# Interface mutations in a minibinder against the toxin CcdB

Target, CcdB from Pseudomonadota: MEELSRFDVAEYNGVLMVTVESELLPPDPAVVVIPLLPNYPAVRHLNPELEHDGQHLVLATRLIAAVRRAGLRRVGTVADQGDLVTKAVDVLMAGV

Starting minibinder, 89 residues: SNVDVEKVIIYMIKDEPIPLFAGIVRFSNGRKRILFITAEGLENFIKRIFGEEEYEKLVEKLDKLSEEERMELLGEVLKEALKKKLANQ

The predicted pose of the binder on its target:
Amino acid sequence: MEELSRFDVAEYNGVLMVTVESELLPPDPAVVVIPLLPNYPAVRHLNPELEHDGQHLVLATRLIAAVRRAGLRRVGTVADQGDLVTKAVDVLMAGV
Amino acid sequence: SNVDVEKVIIYMIKDEPIPLFAGIVRFSNGRKRILFITAEGLENFIKRIFGEEEYEKLVEKLDKLSEEERMELLGEVLKEALKKKLANQ
Repeated sequence: MEELSRFDVAEYNGVLMVTVESELLPPDPAVVVIPLLPNYPAVRHLNPELEHDGQHLVLATRLIAAVRRAGLRRVGTVADQGDLVTKAVDVLMAGV
Repeated sequence: SNVDVEKVIIYMIKDEPIPLFAGIVRFSNGRKRILFITAEGLENFIKRIFGEEEYEKLVEKLDKLSEEERMELLGEVLKEALKKKLANQ
């Protein structure tokens, strides 16, 4: 099982996910993820478009969930676009 | 700098596939951070910071509270855990 870092991209059941684990917390056996989807509606700030492996994909921020770490296979990272992910999470939580 | 944790409010944001909580952390400098944690992650963090005995006392206390009171207490406990973690950096 591969180590996962904040803003990694991992595959879960055929779906790409961005990991959003907090740097303030120790590792959790469950990993917090947001799906990264090819045909999802982009929404400024909340559902930003990210680039991964030459593809433009949309962060489906409202689909945030925790999944078991053993179900994830790391395939890359979007840490260079981490500000977009952080902003999306901030927008999501402002609506709560 | 001497930034400390001022307040933590906890919400459950997803029940499935694994119950997931979000914590809104306010720091003494006015900044906010969003953290996400499962019930198991919270248990592990509390045990790491305060030890298993303190965790067991917390569970007994939580069992006697309403849902609103549980979330409030967990917010206070998470605040104290973060304060201790940051003080050790």

The site on CcdB includes a loop from Ser22 to Ala30, a stretch from Arg62 to Arg68, and a nonpolar surface formed by Val32, Ile64, Val89 and Met93. In the starting binder, Leu20 and Phe36 make hydrophobic contacts, while Lys14 and Thr38 supply hydrogen bonds. All structures and outcomes here are computed predictions, and none has been tested experimentally. Each mutant is built from, and compared with, the best design so far, called the incumbent.

## The binder's strands and their neighbours

The L20A/L82F mutant ranks worse than the starting design and cannot be placed reliably on CcdB. Binder Leu20, in the second strand, rests against target Val32 and Ala65, whereas binder Leu82, in the third helix, only grazes target Leu24 and Leu25. Alanine may leave a hydrophobic gap, though the added bulk at position 82 could also contribute.

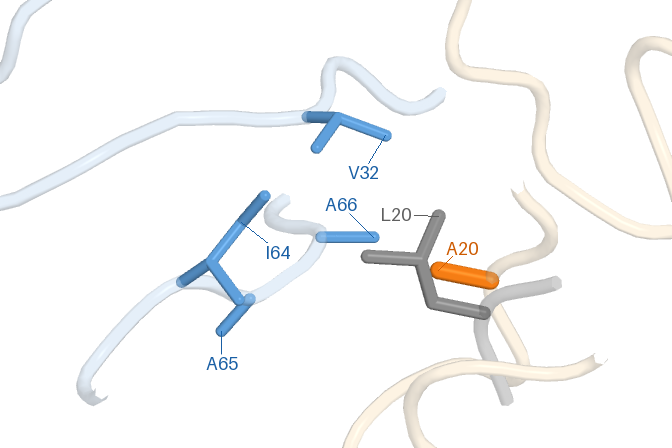
L20A beside target Val32, Ile64, Ala65 and Ala66, with the old side chain gray, the new one orange and target residues blue. Each close-up shows one of several predicted models, with close polar atoms joined by dashes; the text follows the consensus of the predictions, so the two can differ.

With I24R/F45Y, computed binding is about the same, and the incumbent stays. Binder Arg24 replaces a glancing contact with target Met93 by a hydrogen bond to its backbone. In the binder's first helix, Tyr45 covers target Leu25 and Pro26 as phenylalanine does, suggesting that either ring suits this spot.

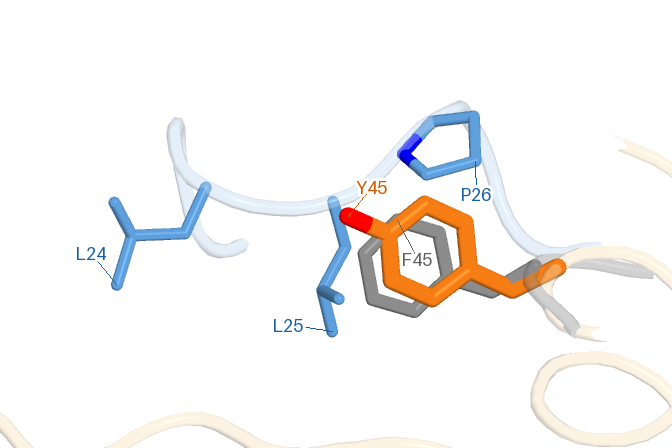
F45Y beside target Leu24, Leu25 and Pro26.

I18L/L20I/L82V ranks about level with the incumbent and is not retained. Binder residue 18 keeps target Ala66 but loses Val67 and Arg68, while binder residue 20 adds target Ala66, and position 82 stays peripheral. Elsewhere, binder Ile13 gains target Ile64 and Met93, so gains and losses may cancel.

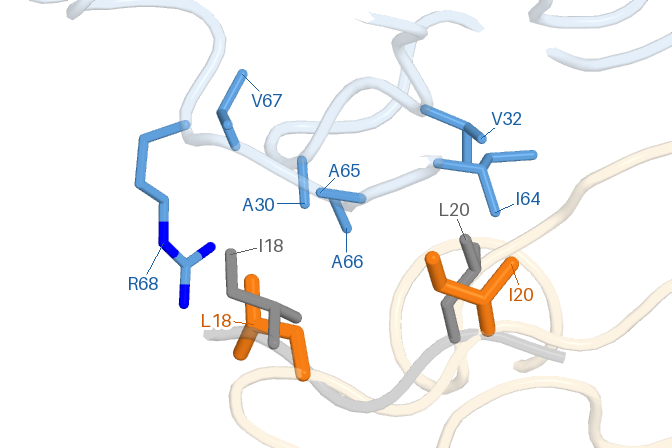
L20I and I18L near target Val32 and Ile64 through Arg68.

M12P/K14R is predicted to stabilize the complex and becomes the incumbent. In the binder's first strand, Arg14 keeps lysine's hydrogen bonds to the backbone of target Arg62 and Ile64, and also lies against Leu63 and Ala65. Binder Phe36 gains target Met93. Arginine's broad, flat end plausibly fits this backbone better, but Pro12 of the binder, though without a steady target contact, may help indirectly.

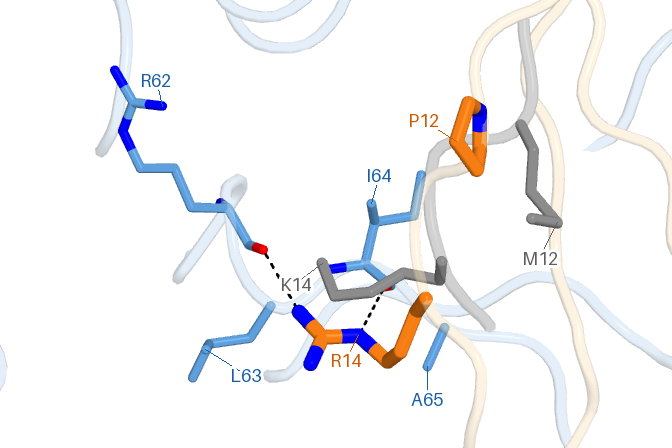
K14R and M12P with target Arg62, Leu63, Ile64 and Ala65.

## The binder's central loop and flanking contacts

Computed binding goes down sharply with F36Y/T38I, and the modelled placement becomes uncertain. In the incumbent, Phe36 sits among target Val32, Ile64, Val89 and Met93, and binder Thr38 hydrogen-bonds to target Asp28. Tyrosine would bring a hydroxyl into nonpolar surroundings, while isoleucine removes one beside a carboxylate. Either could be costly.

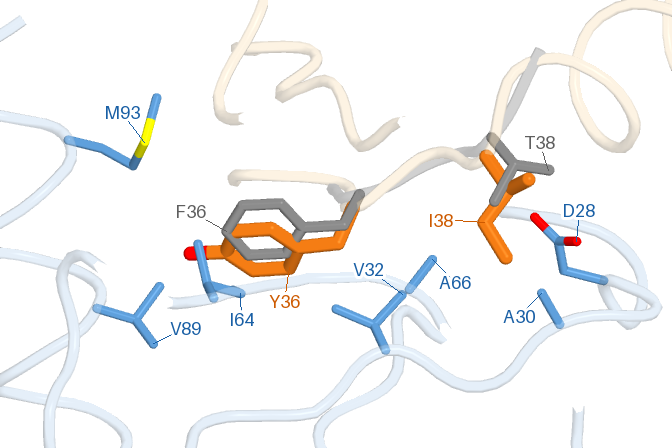
F36Y and T38I laid onto the earlier design's pose, near target Asp28, Val32, Ile64, Val89 and Met93.

Y11L/F36K ranks far worse. Binder Leu11 preserves the contact with target Val96, but binder Lys36 loses target Ile64 and Val89, lying instead against Val20, Val32 and Met93. A charge in this hydrophobic patch is the likelier cause, although the mutations are not separated.

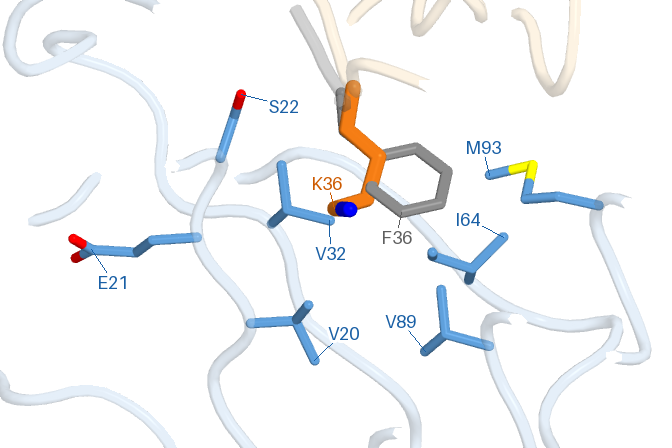
F36K among target Val20, Val32, Ile64, Val89 and Met93.

R14L/I34V/T38S is predicted to diminish binding greatly. Binder Val34 still meets target Val89 and Met93, though not Asp90, and binder Ser38 retains a hydrogen bond to target Asp28. Binder Leu14 touches only target Ala65. Its side chain cannot donate hydrogen bonds to the target backbone, which may account for much of the decline.

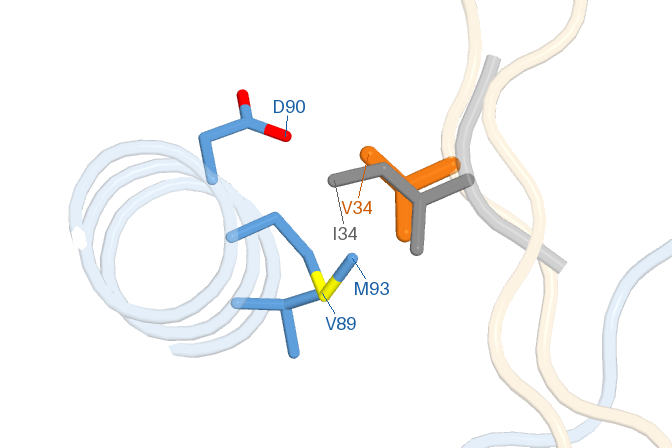
I34V beside target Val89, Asp90 and Met93.

The I13K/K85V mutant ranks far worse, with no dependable binding geometry. In the incumbent, Ile13 only brushes target Ile64, and binder Lys85 only brushes target Leu24. These faint contacts do not explain so large a loss.

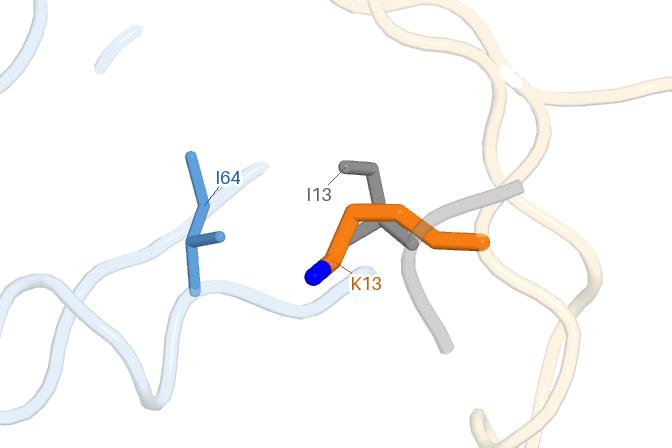
I13K beside target Ile64.

L35T/T38N/F45Y is predicted to destabilize the complex strongly. Binder Thr35 gives up target Leu25 for contact with Leu24 and a hydrogen bond to Ser22. Binder Asn38 keeps a hydrogen bond to target Asp28 and reaches Ala30 but loses the backbone hydrogen bond, while binder Tyr45 keeps the ring's contacts. Binder Glu40 also leaves target Pro29. The new polar contacts apparently fail to make up for an altered fit along the target loop.

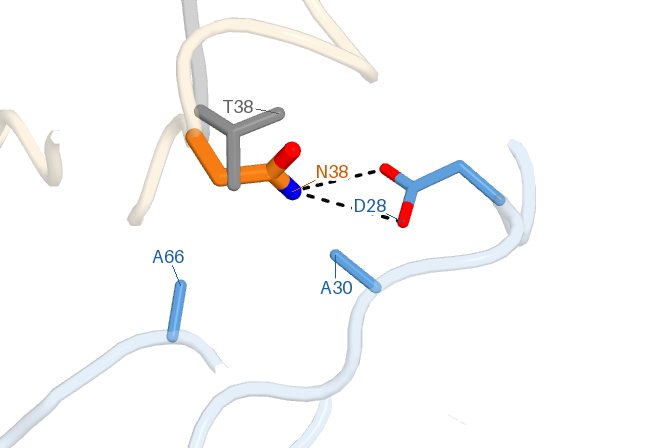
T38N near target Asp28, Ala30 and Ala66.

For L35P/R48E, computed binding goes up, and both mutations are carried forward. Binder Pro35 spans target Glu23, Leu24 and Leu25, where leucine meets only Leu25. Binder residue 48 remains at the fringe of target Pro26. Farther away, binder Pro17 gains target Val67 and binder Ile18 forms a main-chain hydrogen bond with target Ala66, while some contacts with target Val89 and Met93 disappear. Proline may stiffen the loop in a complementary shape, though the charge reversal could also matter.

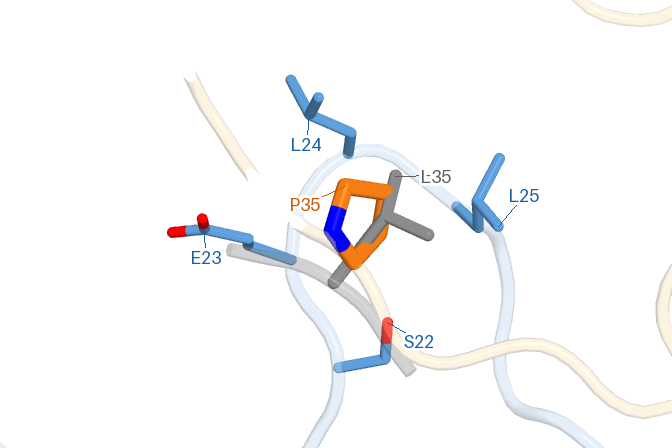
L35P against target Ser22, Glu23, Leu24 and Leu25.

## The target's Arg62–Arg68 stretch and C-terminal region

R14I/I18V ranks far worse than this incumbent and yields no trustworthy arrangement of the complex. Isoleucine cannot reproduce the hydrogen bonds of binder Arg14 to target Arg62 and Ile64. Valine shortens the binder side chain that lies along target Ala66, Val67 and Arg68. Both mutations may therefore loosen the same edge of the interface.

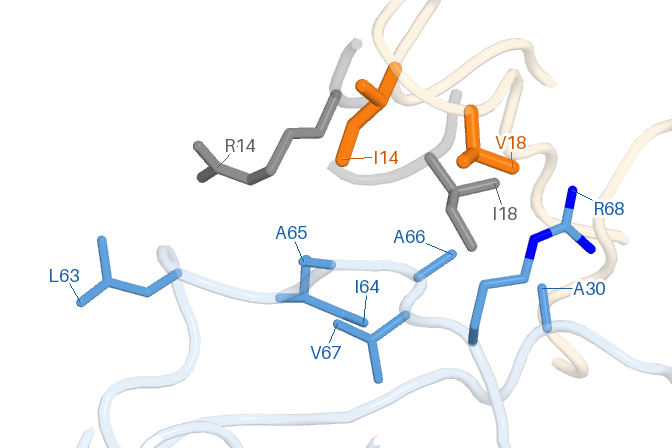
R14I and I18V along target Leu63 through Arg68.

A large drop in computed binding follows L20Y/T38M, whose position on CcdB is unresolved. Binder Leu20 fits against target Val32, Ile64, Ala65 and Ala66, where tyrosine may be too bulky. Methionine lacks the hydroxyl that binder Thr38 offers target Asp28.

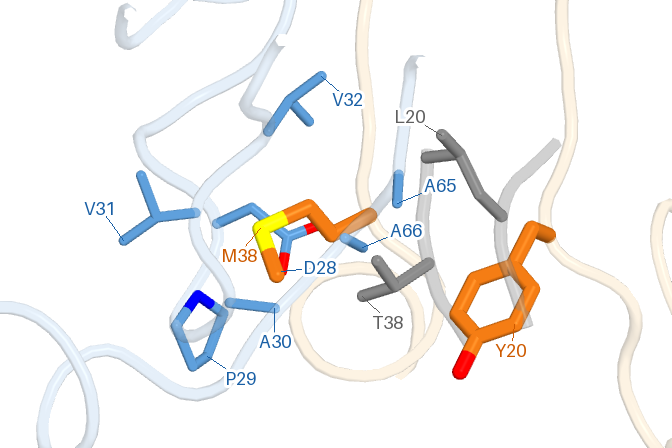
L20Y and T38M laid onto the earlier design's pose, near target Asp28, Val32, Ala65 and Ala66.

R14L/P35L is predicted to diminish binding substantially. Binder Leu14 again loses the hydrogen bonds to target Arg62 and Ile64, and binder Leu35 retreats to target Leu25 alone. The main-chain bond between binder Ile18 and target Ala66 also vanishes. Recovered contacts with target Val89 and Met93 seem insufficient to compensate.

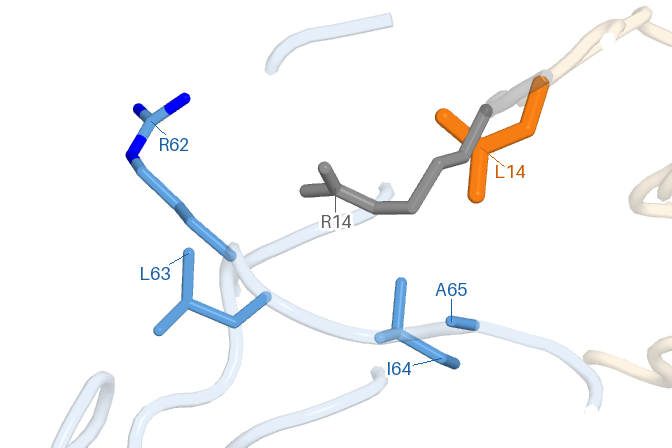
R14L beside target Arg62, Leu63, Ile64 and Ala65.

With P17I/F36Y, computed binding goes down steeply, and no reliable placement emerges. Binder Pro17 touches target Val67 and may help shape its own loop. Both mutants carrying F36Y fare poorly, consistent with a hydroxyl being unwelcome near target Val32 and Val89, but neither tests it alone.

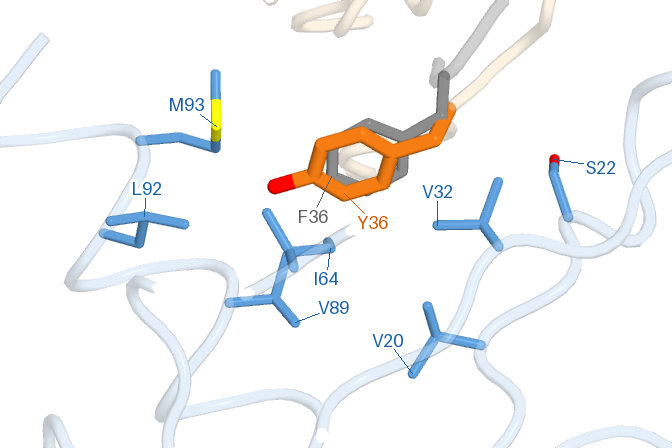
F36Y among target Ser22, Val32, Ile64, Val89 and Met93.

I9T/K32R/I34T is predicted to boost binding and becomes the incumbent. In the binder's third strand, Arg32 hydrogen-bonds to the backbone of target Met93 and Val96, whereas lysine merely skims Val96. Binder Thr34 preserves the backbone hydrogen bond to target Glu23 and the contact with Met93, and binder residue 9 has no persistent target contact before or after. The arginine offers the most visible explanation, although its effect is not isolated.

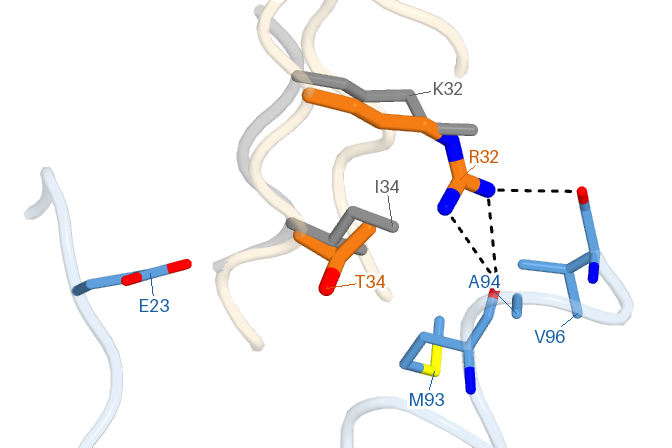
I34T and K32R with target Glu23, Met93, Ala94 and Val96.

R14V/K85L ranks far worse, leaving the binder's placement in doubt. Binder Arg14 hydrogen-bonds to the backbone of target Arg62 and Ile64, and binder Lys85 now does so at target Leu24. Neither aliphatic replacement can supply these bonds, which probably contributes to the loss.

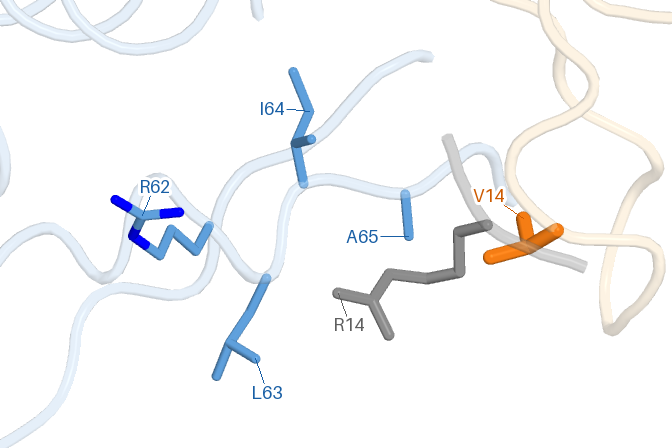
R14V laid onto the earlier design's pose, beside target Arg62 through Ala65.

## The interface as a whole

The best design carries I9T, M12P, K14R, K32R, I34T, L35P and R48E. It ranks far better than the start, and its interface is predicted with confidence.

Its sequence: SNVDVEKVTIYPIRDEPIPLFAGIVRFSNGRRRTPFITAEGLENFIKEIFGEEEYEKLVEKLDKLSEEERMELLGEVLKEALKKKLANQ

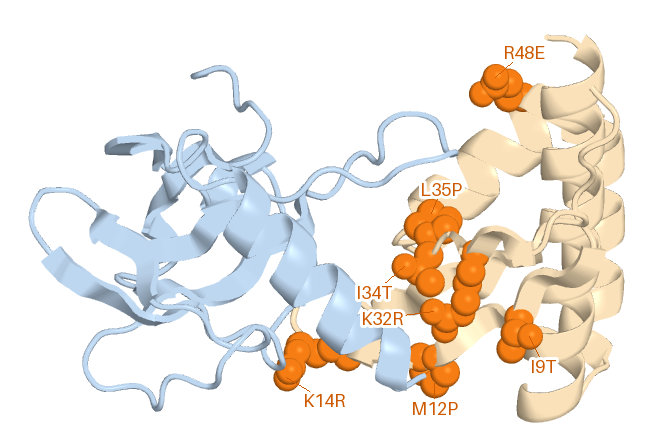
The whole final complex, with CcdB pale blue, the binder pale orange and side chains that differ from the start as orange spheres.

The predictions favor a hydrophobic centre bordered by hydrogen bonds, many to CcdB's backbone. At the centre, they favor phenylalanine at binder position 36, facing target Val32, Ile64, Val89 and Met93, and leucine or isoleucine at binder position 20. Around it, they favor binder Arg14 for the backbone of target Arg62 and Ile64, binder Arg32 for that of target Met93 and Val96, binder Pro35 against target Glu23 to Leu25, and binder Thr38 beside target Asp28. Either phenylalanine or tyrosine appears acceptable at binder position 45.

The predictions disfavor binders with an aliphatic residue at 14, tyrosine or lysine at 36, alanine or tyrosine at 20, or any of the tested replacements for threonine at 38. Because every mutant combines mutations, these preferences are inferences, best supported at positions 14, 36 and 38, where the pattern recurs with different partners.